Researcher: The target is the fosfomycin resistance protein FosX from Listeria innocua serovar 6a: MISGLSHITLIVKDLNKTTTFLEEIFDAEEIYSSGDDTFSLSKEKFFLIAGLWICIMEGESLQERTYNHIAFQIQAEEMDEYIERIKSLGMEIKPERSRVKGEGRSVYFYDYDNHLFELHAGTLEERLKRYHK

The starting nanobody, numbered sequentially along its chain, is: QLQLVESGGGLVQPGGSLRLSCEASGFTVSTSSFGWYRQAPGKQRELVAFISRRSYLIYADSVKGRFTISRDNAKNTVYLQMNSLRPEDTAIYYCATRRRVSDRSIEKVYYWGKGTPVTVSS

In silico complex, binder last:
Amino acid sequence: MISGLSHITLIVKDLNKTTTFLEEIFDAEEIYSSGDDTFSLSKEKFFLIAGLWICIMEGESLQERTYNHIAFQIQAEEMDEYIERIKSLGMEIKPERSRVKGEGRSVYFYDYDNHLFELHAGTLEERLKRYHK
Amino acid sequence: QLQLVESGGGLVQPGGSLRLSCEASGFTVSTSSFGWYRQAPGKQRELVAFISRRSYLIYADSVKGRFTISRDNAKNTVYLQMNSLRPEDTAIYYCATRRRVSDRSIEKVYYWGKGTPVTVSS
């Protein structure tokens, strides 16, 4: 039986640059770094973000941007703080899409390797209650 | 009191060099992240260079290969070495750090220096 999400792996061109991105925006905790050891396909680092295991591996950036993304849940009152963190690293925030009333607010931004991240102020349960009626 | 004081700006010809200094007091630069930002007239403030608590470095594309951020823990100072200066580098340069308000909040307060002007012209 699947018992949950184990981890997510992202391929990034510069491990140190992405480490800064993860730490400064998400308060990520680095728990492992391969250094020059090659136990995997390439150099890698492991992080925890709110208990979720994120792996980054050295490799080529995505060649184009898509809507494929990872969304992290936040509280609505925290949104402006995260926006300031993103901007302070020189990252561009995607324009917000139109939303139906009660969907909760989101911000979207790309990392250095064209991975799309979302911060969402809302829950699945709240979303379904709104959509259901 | 947390304070940041920039110095080292001035007038320089294209192709010249300047070294900006950001001296910190009231906290230790070795345990903090720092950014150098610039604002040209009529433009928004932009990140130029960033140094993380681990000394990992980020540069804006427009300055990569020409500018170097570093820190000197003994002097409690962060530097921006600017080489091969261009007229488009003309701006007021600010040093900044962010510090958490409390352990119970994600909110951080920006501490900015007063800025040091840099003019690149022939």

Modeller: Every structure and outcome here is computed, and none comes from measurement.

Researcher: The first step changes binder arginine 54 to lysine. This CDR2 arginine rests against target Glu23 and forms salt bridges with it and Glu30. Is binding up, down or flat?

Modeller: Up, in the prediction, so this becomes the template, the design that further substitutions build on. Lysine keeps the same contacts with both acids, while binder Tyr110 loses a hydrogen bond to target Ser88. The contacts don't explain the gain.

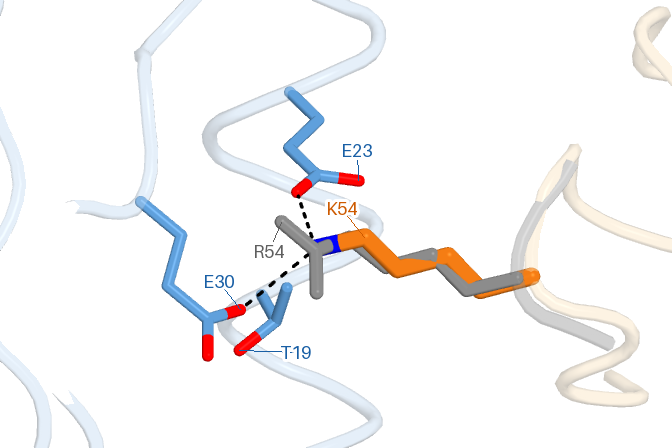
Arginine 54 (gray) to lysine (orange), with target Thr19, Glu23 and Glu30 in blue. Only one of the repeated predictions is pictured each time, with dashes for its possible hydrogen bonds; the text goes by what most predictions agree on, which may be fewer bonds.

Researcher: In CDR3, isoleucine 106 only grazes target Glu81 in this template. I need a binder at least as good. Does isoleucine 106 to leucine clear that bar?

Modeller: No, it is predicted to fall short. Leucine finds no lasting contact, and binder Lys54 stops packing against target Glu23, though binder Arg98 gains a salt bridge to target Glu24. Isoleucine's particular branching may matter here.

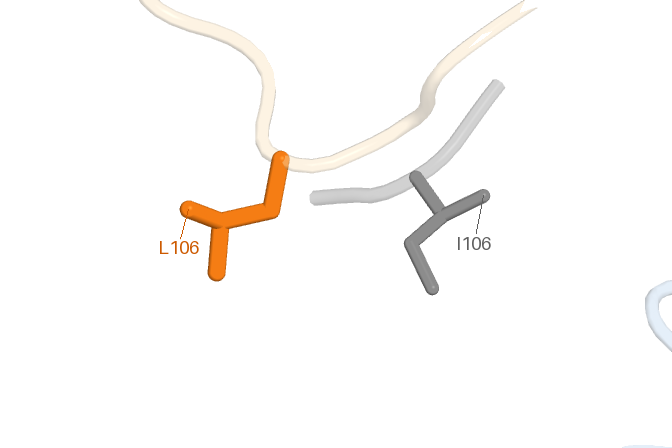
Isoleucine 106 to leucine, with the old binder laid onto the new pose and no target residue close enough to draw.

Researcher: Would lysine 54 to tyrosine, replacing the partner of target Glu23 and Glu30, make the nanobody bind any differently?

Modeller: Yes, far more weakly, as modelled. The binder has no reliable placement on the target, plausibly because a neutral ring cannot form those salt bridges.

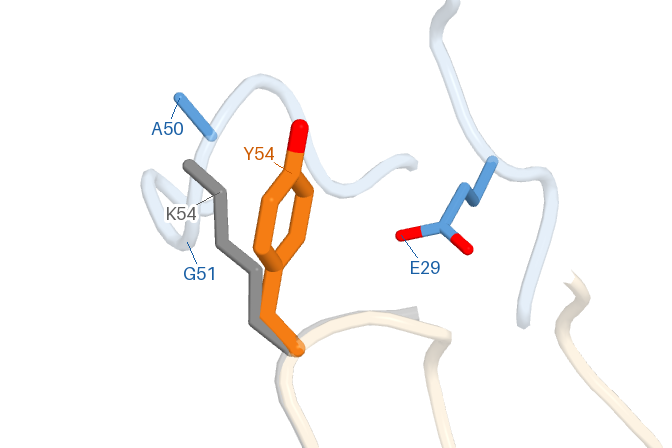
Lysine 54 to tyrosine, with the old binder laid onto the new pose, beside target Glu29, Ala50 and Gly51.

Researcher: CDR3's Tyr110 lies against Glu84, Arg85 and Ser88 on a target helix. Does tyrosine 110 to tryptophan weaken binding?

Modeller: No, it strengthens predicted binding and joins the template. Tryptophan keeps that packing and adds a hydrogen bond to target Glu81. Its broader ring and NH donor probably suit this partly acidic surface.

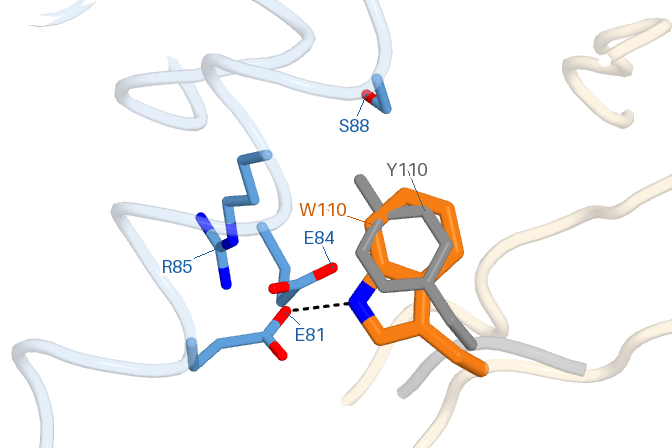
Tyrosine 110 to tryptophan, with target Glu81, Glu84, Arg85 and Ser88.

Researcher: Thr28, in CDR1, has no persistent contact with the target. Can you tell me whether threonine 28 to serine damages the interface?

Modeller: Binding is expected to hold. Serine makes no lasting contact either, so the missing methyl probably matters little. The template keeps threonine.

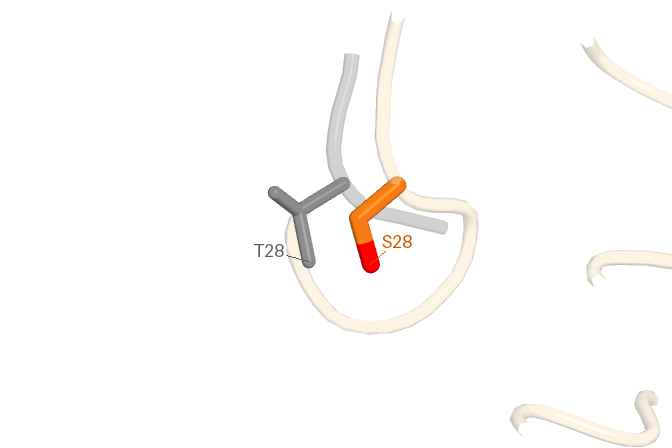
Threonine 28 to serine, with no target residue close enough to draw.

Researcher: CDR3's Arg98 forms a salt bridge with target Asp27, hydrogen-bonds to the backbone of Glu24 and leans on the like-charged Arg85. After arginine 98 to lysine, is binding up, down or flat?

Modeller: Down, by prediction. Lysine merely brushes target Arg85 and Ser88. Charge alone seems insufficient, and arginine's reach and multiple hydrogen-bond donors may be needed.

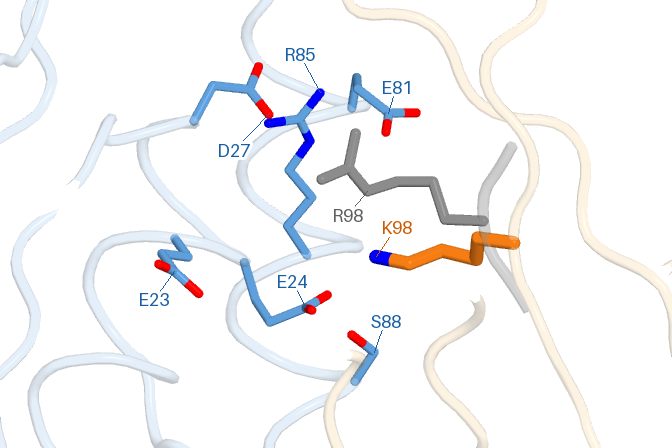
Arginine 98 to lysine, with target residues including Glu24, Asp27, Arg85 and Ser88.

Researcher: Ile58 in CDR2 sits against target Thr20. Is isoleucine 58 to histidine at least as good as the template?

Modeller: No, its computed binding falls far short, and no dependable bound arrangement emerges. A polar ring may fit poorly where a branched hydrocarbon meets the threonine.

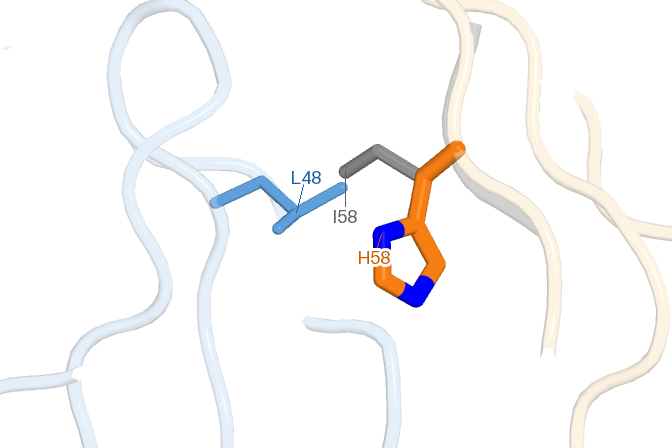
Isoleucine 58 to histidine, with the old binder laid onto the new pose, beside target Leu48.

Researcher: CDR2's Phe50 covers target Thr20, Glu24 and Leu89. Would phenylalanine 50 to histidine change binding?

Modeller: No, predicted binding is essentially the same, and phenylalanine stays. Histidine retains only the Leu89 contact. Binder Tyr37 stops packing against target Ser88, while binder Tyr56 gains a hydrogen bond to target Lys45, which may offset the losses.

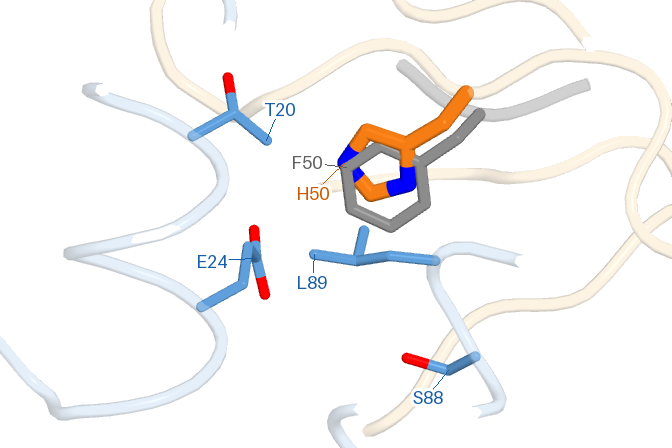
Phenylalanine 50 to histidine, with target Thr20, Glu24, Ser88 and Leu89.

Researcher: Tyr56, also in CDR2, hydrogen-bonds to target Asp14 and lies against it, Asn16 and Lys17. Does tyrosine 56 to aspartate weaken binding?

Modeller: Probably, though the prediction leaves some doubt. Aspartate touches only target Asn16, so losing the ring's coverage may be the cost. Salt bridges also rearrange elsewhere, which blurs the explanation.

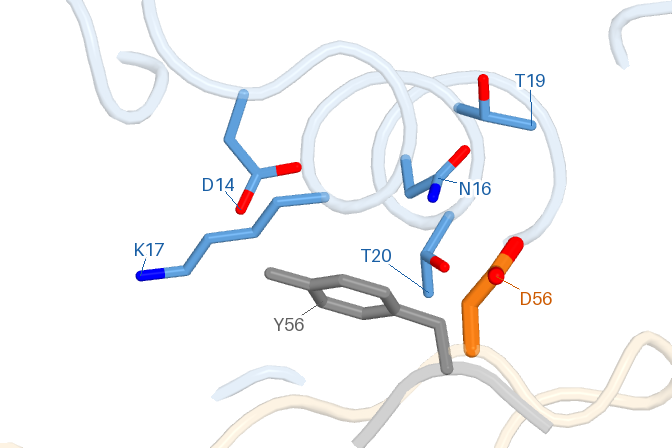
Tyrosine 56 to aspartate, with target residues including Asp14, Asn16 and Lys17.

Researcher: In the current template, binder Ile106 nestles against target Glu78, Glu81 and Tyr82. Does isoleucine 106 to tryptophan damage the interface?

Modeller: Yes, binding is expected to suffer. Tryptophan reaches only Glu78, and binder Arg100 loses its salt bridge to target Asp27. Together with leucine, this suggests that shape matters more than hydrophobic bulk.

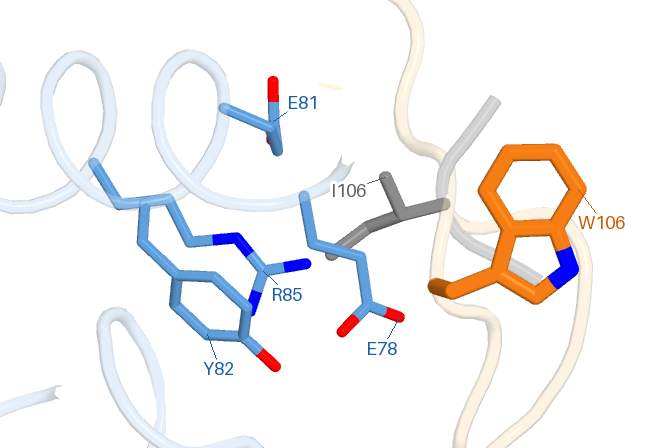
Isoleucine 106 to tryptophan, with target Glu78, Glu81, Tyr82 and Arg85.

Researcher: Binder Trp110 hydrogen-bonds to target Glu81 and covers Glu84, Arg85 and Ser88. Up, down or flat after tryptophan 110 to glutamate?

Modeller: Sharply down, as computed. Those contacts vanish, and the new negative charge sits near target Glu84. Lost packing and repulsion probably both contribute.

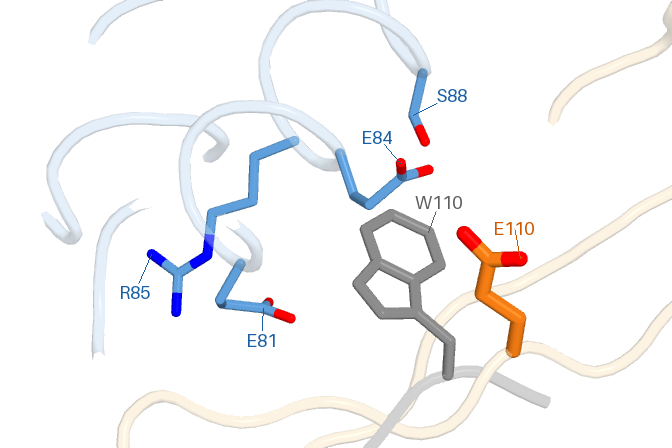
Tryptophan 110 to glutamate, with target Glu81, Glu84, Arg85 and Ser88.

Researcher: CDR1's Phe34 makes no sustained target contact. Does phenylalanine 34 to methionine at least match the template?

Modeller: Yes, it surpasses it in predicted binding and becomes the new template. Methionine makes no sustained contact either, and binder Lys64 comes near the like-charged target Lys17, so the contacts don't account for the improvement. An effect within the nanobody's own fold is possible.

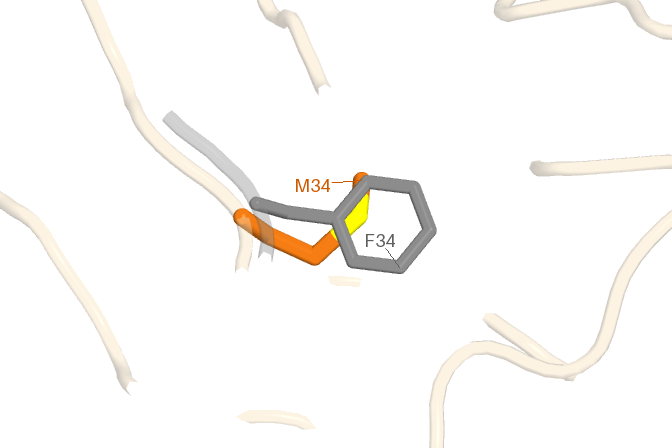
Phenylalanine 34 to methionine, with no target residue close enough to draw.

Researcher: Would isoleucine 58 to valine, shortening the side chain that meets target Thr20, alter binding?

Modeller: It probably weakens modelled binding. Valine only skims target Thr20, Leu89 and Tyr112. Taken with histidine, this suggests the site favors both isoleucine's length and its nonpolar character.

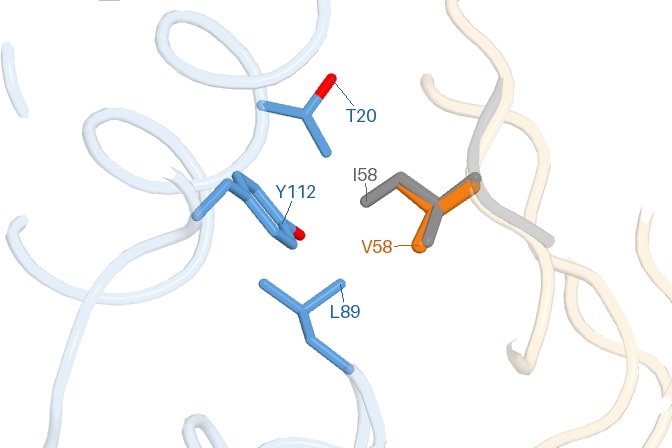
Isoleucine 58 to valine, with target Thr20, Leu89 and Tyr112.

Researcher: Binder Lys54 still pairs with target Glu23 and Glu30. Does lysine 54 to glycine weaken binding?

Modeller: Yes, the predicted loss is large. Glycine holds no stable contact with the target, and the missing salt bridges are the likely cause.

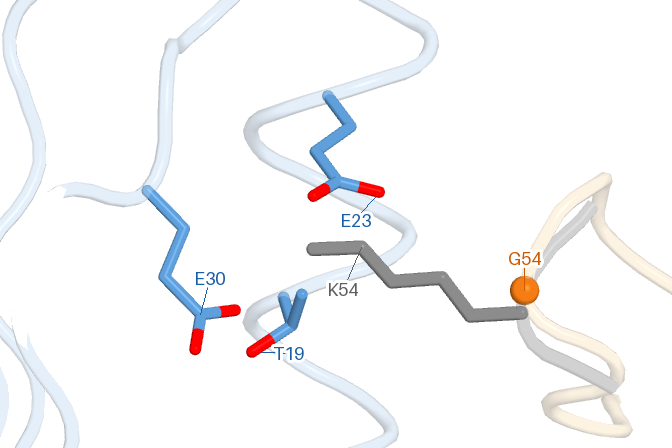
Lysine 54 to glycine, with target Thr19, Glu23 and Glu30.

Researcher: CDR3's Lys108 hydrogen-bonds through its backbone to target Glu81, with its charge near target Arg85. Can you tell whether lysine 108 to arginine harms the interface?

Modeller: Binding is predicted to hold. Arginine keeps the backbone bond, packs against target Glu81 and adds salt bridges to Glu24 and Asp27, while remaining near Arg85. The extra contacts bring no clear benefit, so the template keeps lysine.

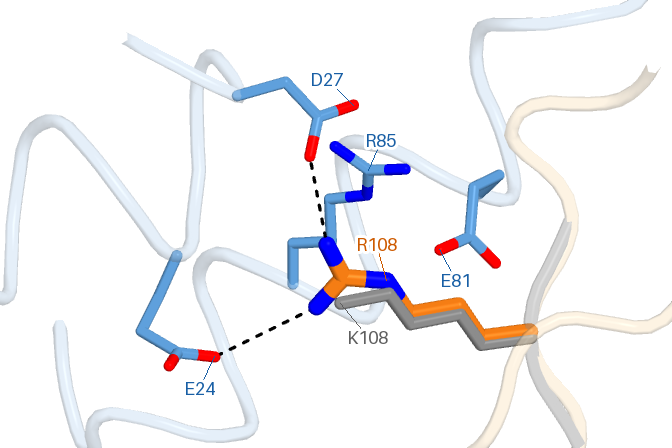
Lysine 108 to arginine, with target Glu24, Asp27, Glu81 and Arg85.

Researcher: Binder Tyr56 now rests on target Asn16 and Thr19. Which way does binding go with tyrosine 56 to glutamate?

Modeller: Down, in the prediction. Glutamate touches target Asn16 and Lys17 but leaves Thr19, and its charge lies near Asp14. The lost ring and charge repulsion could both play a part.

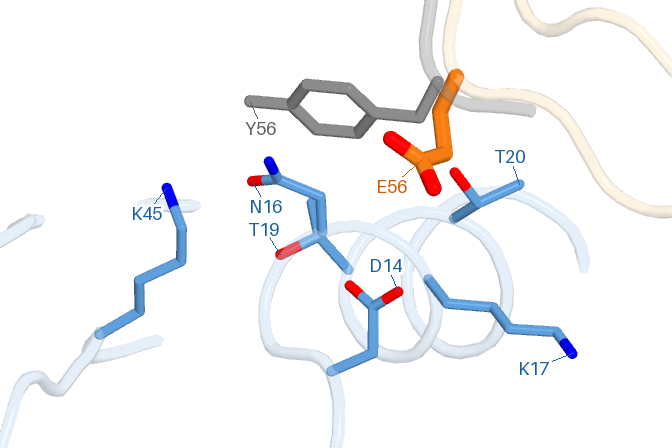
Tyrosine 56 to glutamate, with target residues including Asp14, Asn16, Lys17 and Thr19.

Researcher: On this template, where binder Lys54 bridges target Glu23 and Glu30, would lysine 54 to tyrosine make any difference?

Modeller: Yes, computed binding is again far weaker. Tyrosine lies against Glu23 without either salt bridge, and binder Trp110 loses a hydrogen bond to target Glu84. The variants at 54 together point to a need for positive charge.

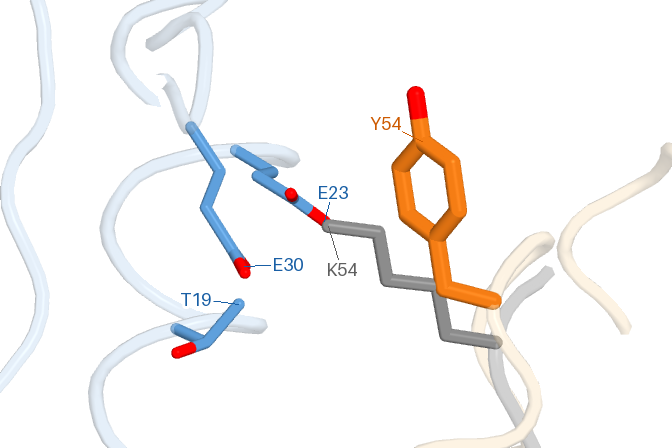
Lysine 54 to tyrosine, with target Thr19, Glu23 and Glu30.

Researcher: And does tyrosine 56 to aspartate weaken this template, where the ring meets target Asn16 and Thr19?

Modeller: Yes, it lowers predicted binding. Aspartate keeps only Asn16, and a short acid probably cannot cover the surface that the ring does.

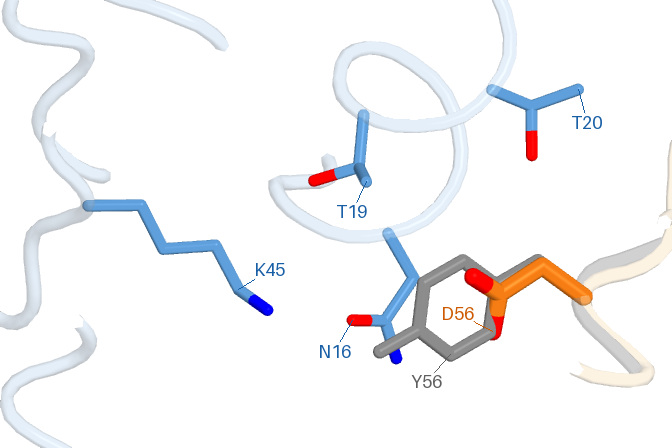
Tyrosine 56 to aspartate, with target Asn16, Thr19, Thr20 and Lys45.

Researcher: Starting from those same contacts with target Asn16 and Thr19, does tyrosine 56 to histidine damage the interface?

Modeller: No, binding is expected to stay about level, and the template is unchanged. Histidine preserves both contacts and hydrogen-bonds to the side chain and backbone of Asn16. A ring seems to supply what the acids lack.

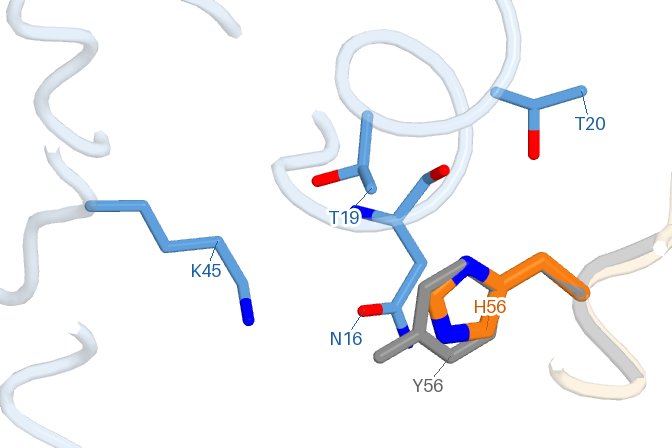
Tyrosine 56 to histidine, with target Asn16, Thr19, Thr20 and Lys45.

Researcher: Which design comes out best overall?

Modeller: The one combining arginine 54 to lysine, tyrosine 110 to tryptophan and phenylalanine 34 to methionine. Its predicted binding is far better than the starting nanobody's, and its interface is confidently modelled. Its sequence is: QLQLVESGGGLVQPGGSLRLSCEASGFTVSTSSMGWYRQAPGKQRELVAFISRKSYLIYADSVKGRFTISRDNAKNTVYLQMNSLRPEDTAIYYCATRRRVSDRSIEKVWYWGKGTPVTVSS

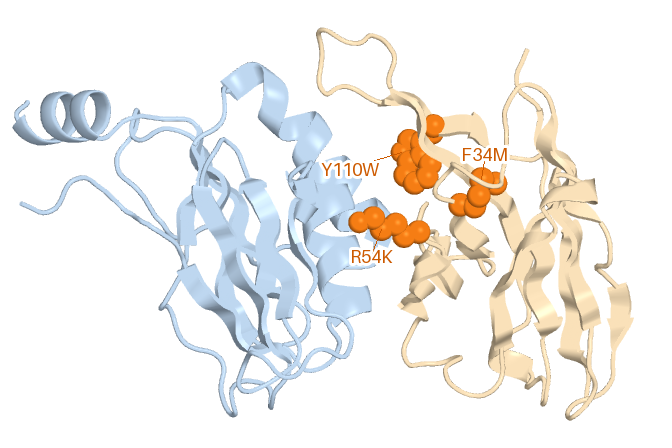
The whole final complex, with the target pale blue, the binder pale orange and the side chains that differ from the start as orange spheres.

Researcher: What does this target want from a binder?

Modeller: The predictions favor positive charges and well-fitted packing across two helical stretches rich in acids. On one, binder position 54 wants a cation, preferably lysine, for target Glu23 and Glu30. Beside it, the binder does best with tyrosine or histidine at 56 over target Asn16 and Thr19, and isoleucine at 58 against target Thr20.

On the other, from target Glu78 to Leu89, they favor arginine at binder position 98, isoleucine at 106 and tryptophan at 110. Framework Tyr37 and Leu47 also touch the target here, though neither is varied. Methionine is preferred at binder position 34 without direct contact, while histidine at 50 and arginine at 108 are tolerated.

They argue against removing the binder's charge at 54, placing acids at 56 or 110, or putting histidine at 58 or tryptophan at 106. Even conservative substitutions can cost predicted binding: lysine at 98, leucine at 106 and probably valine at 58.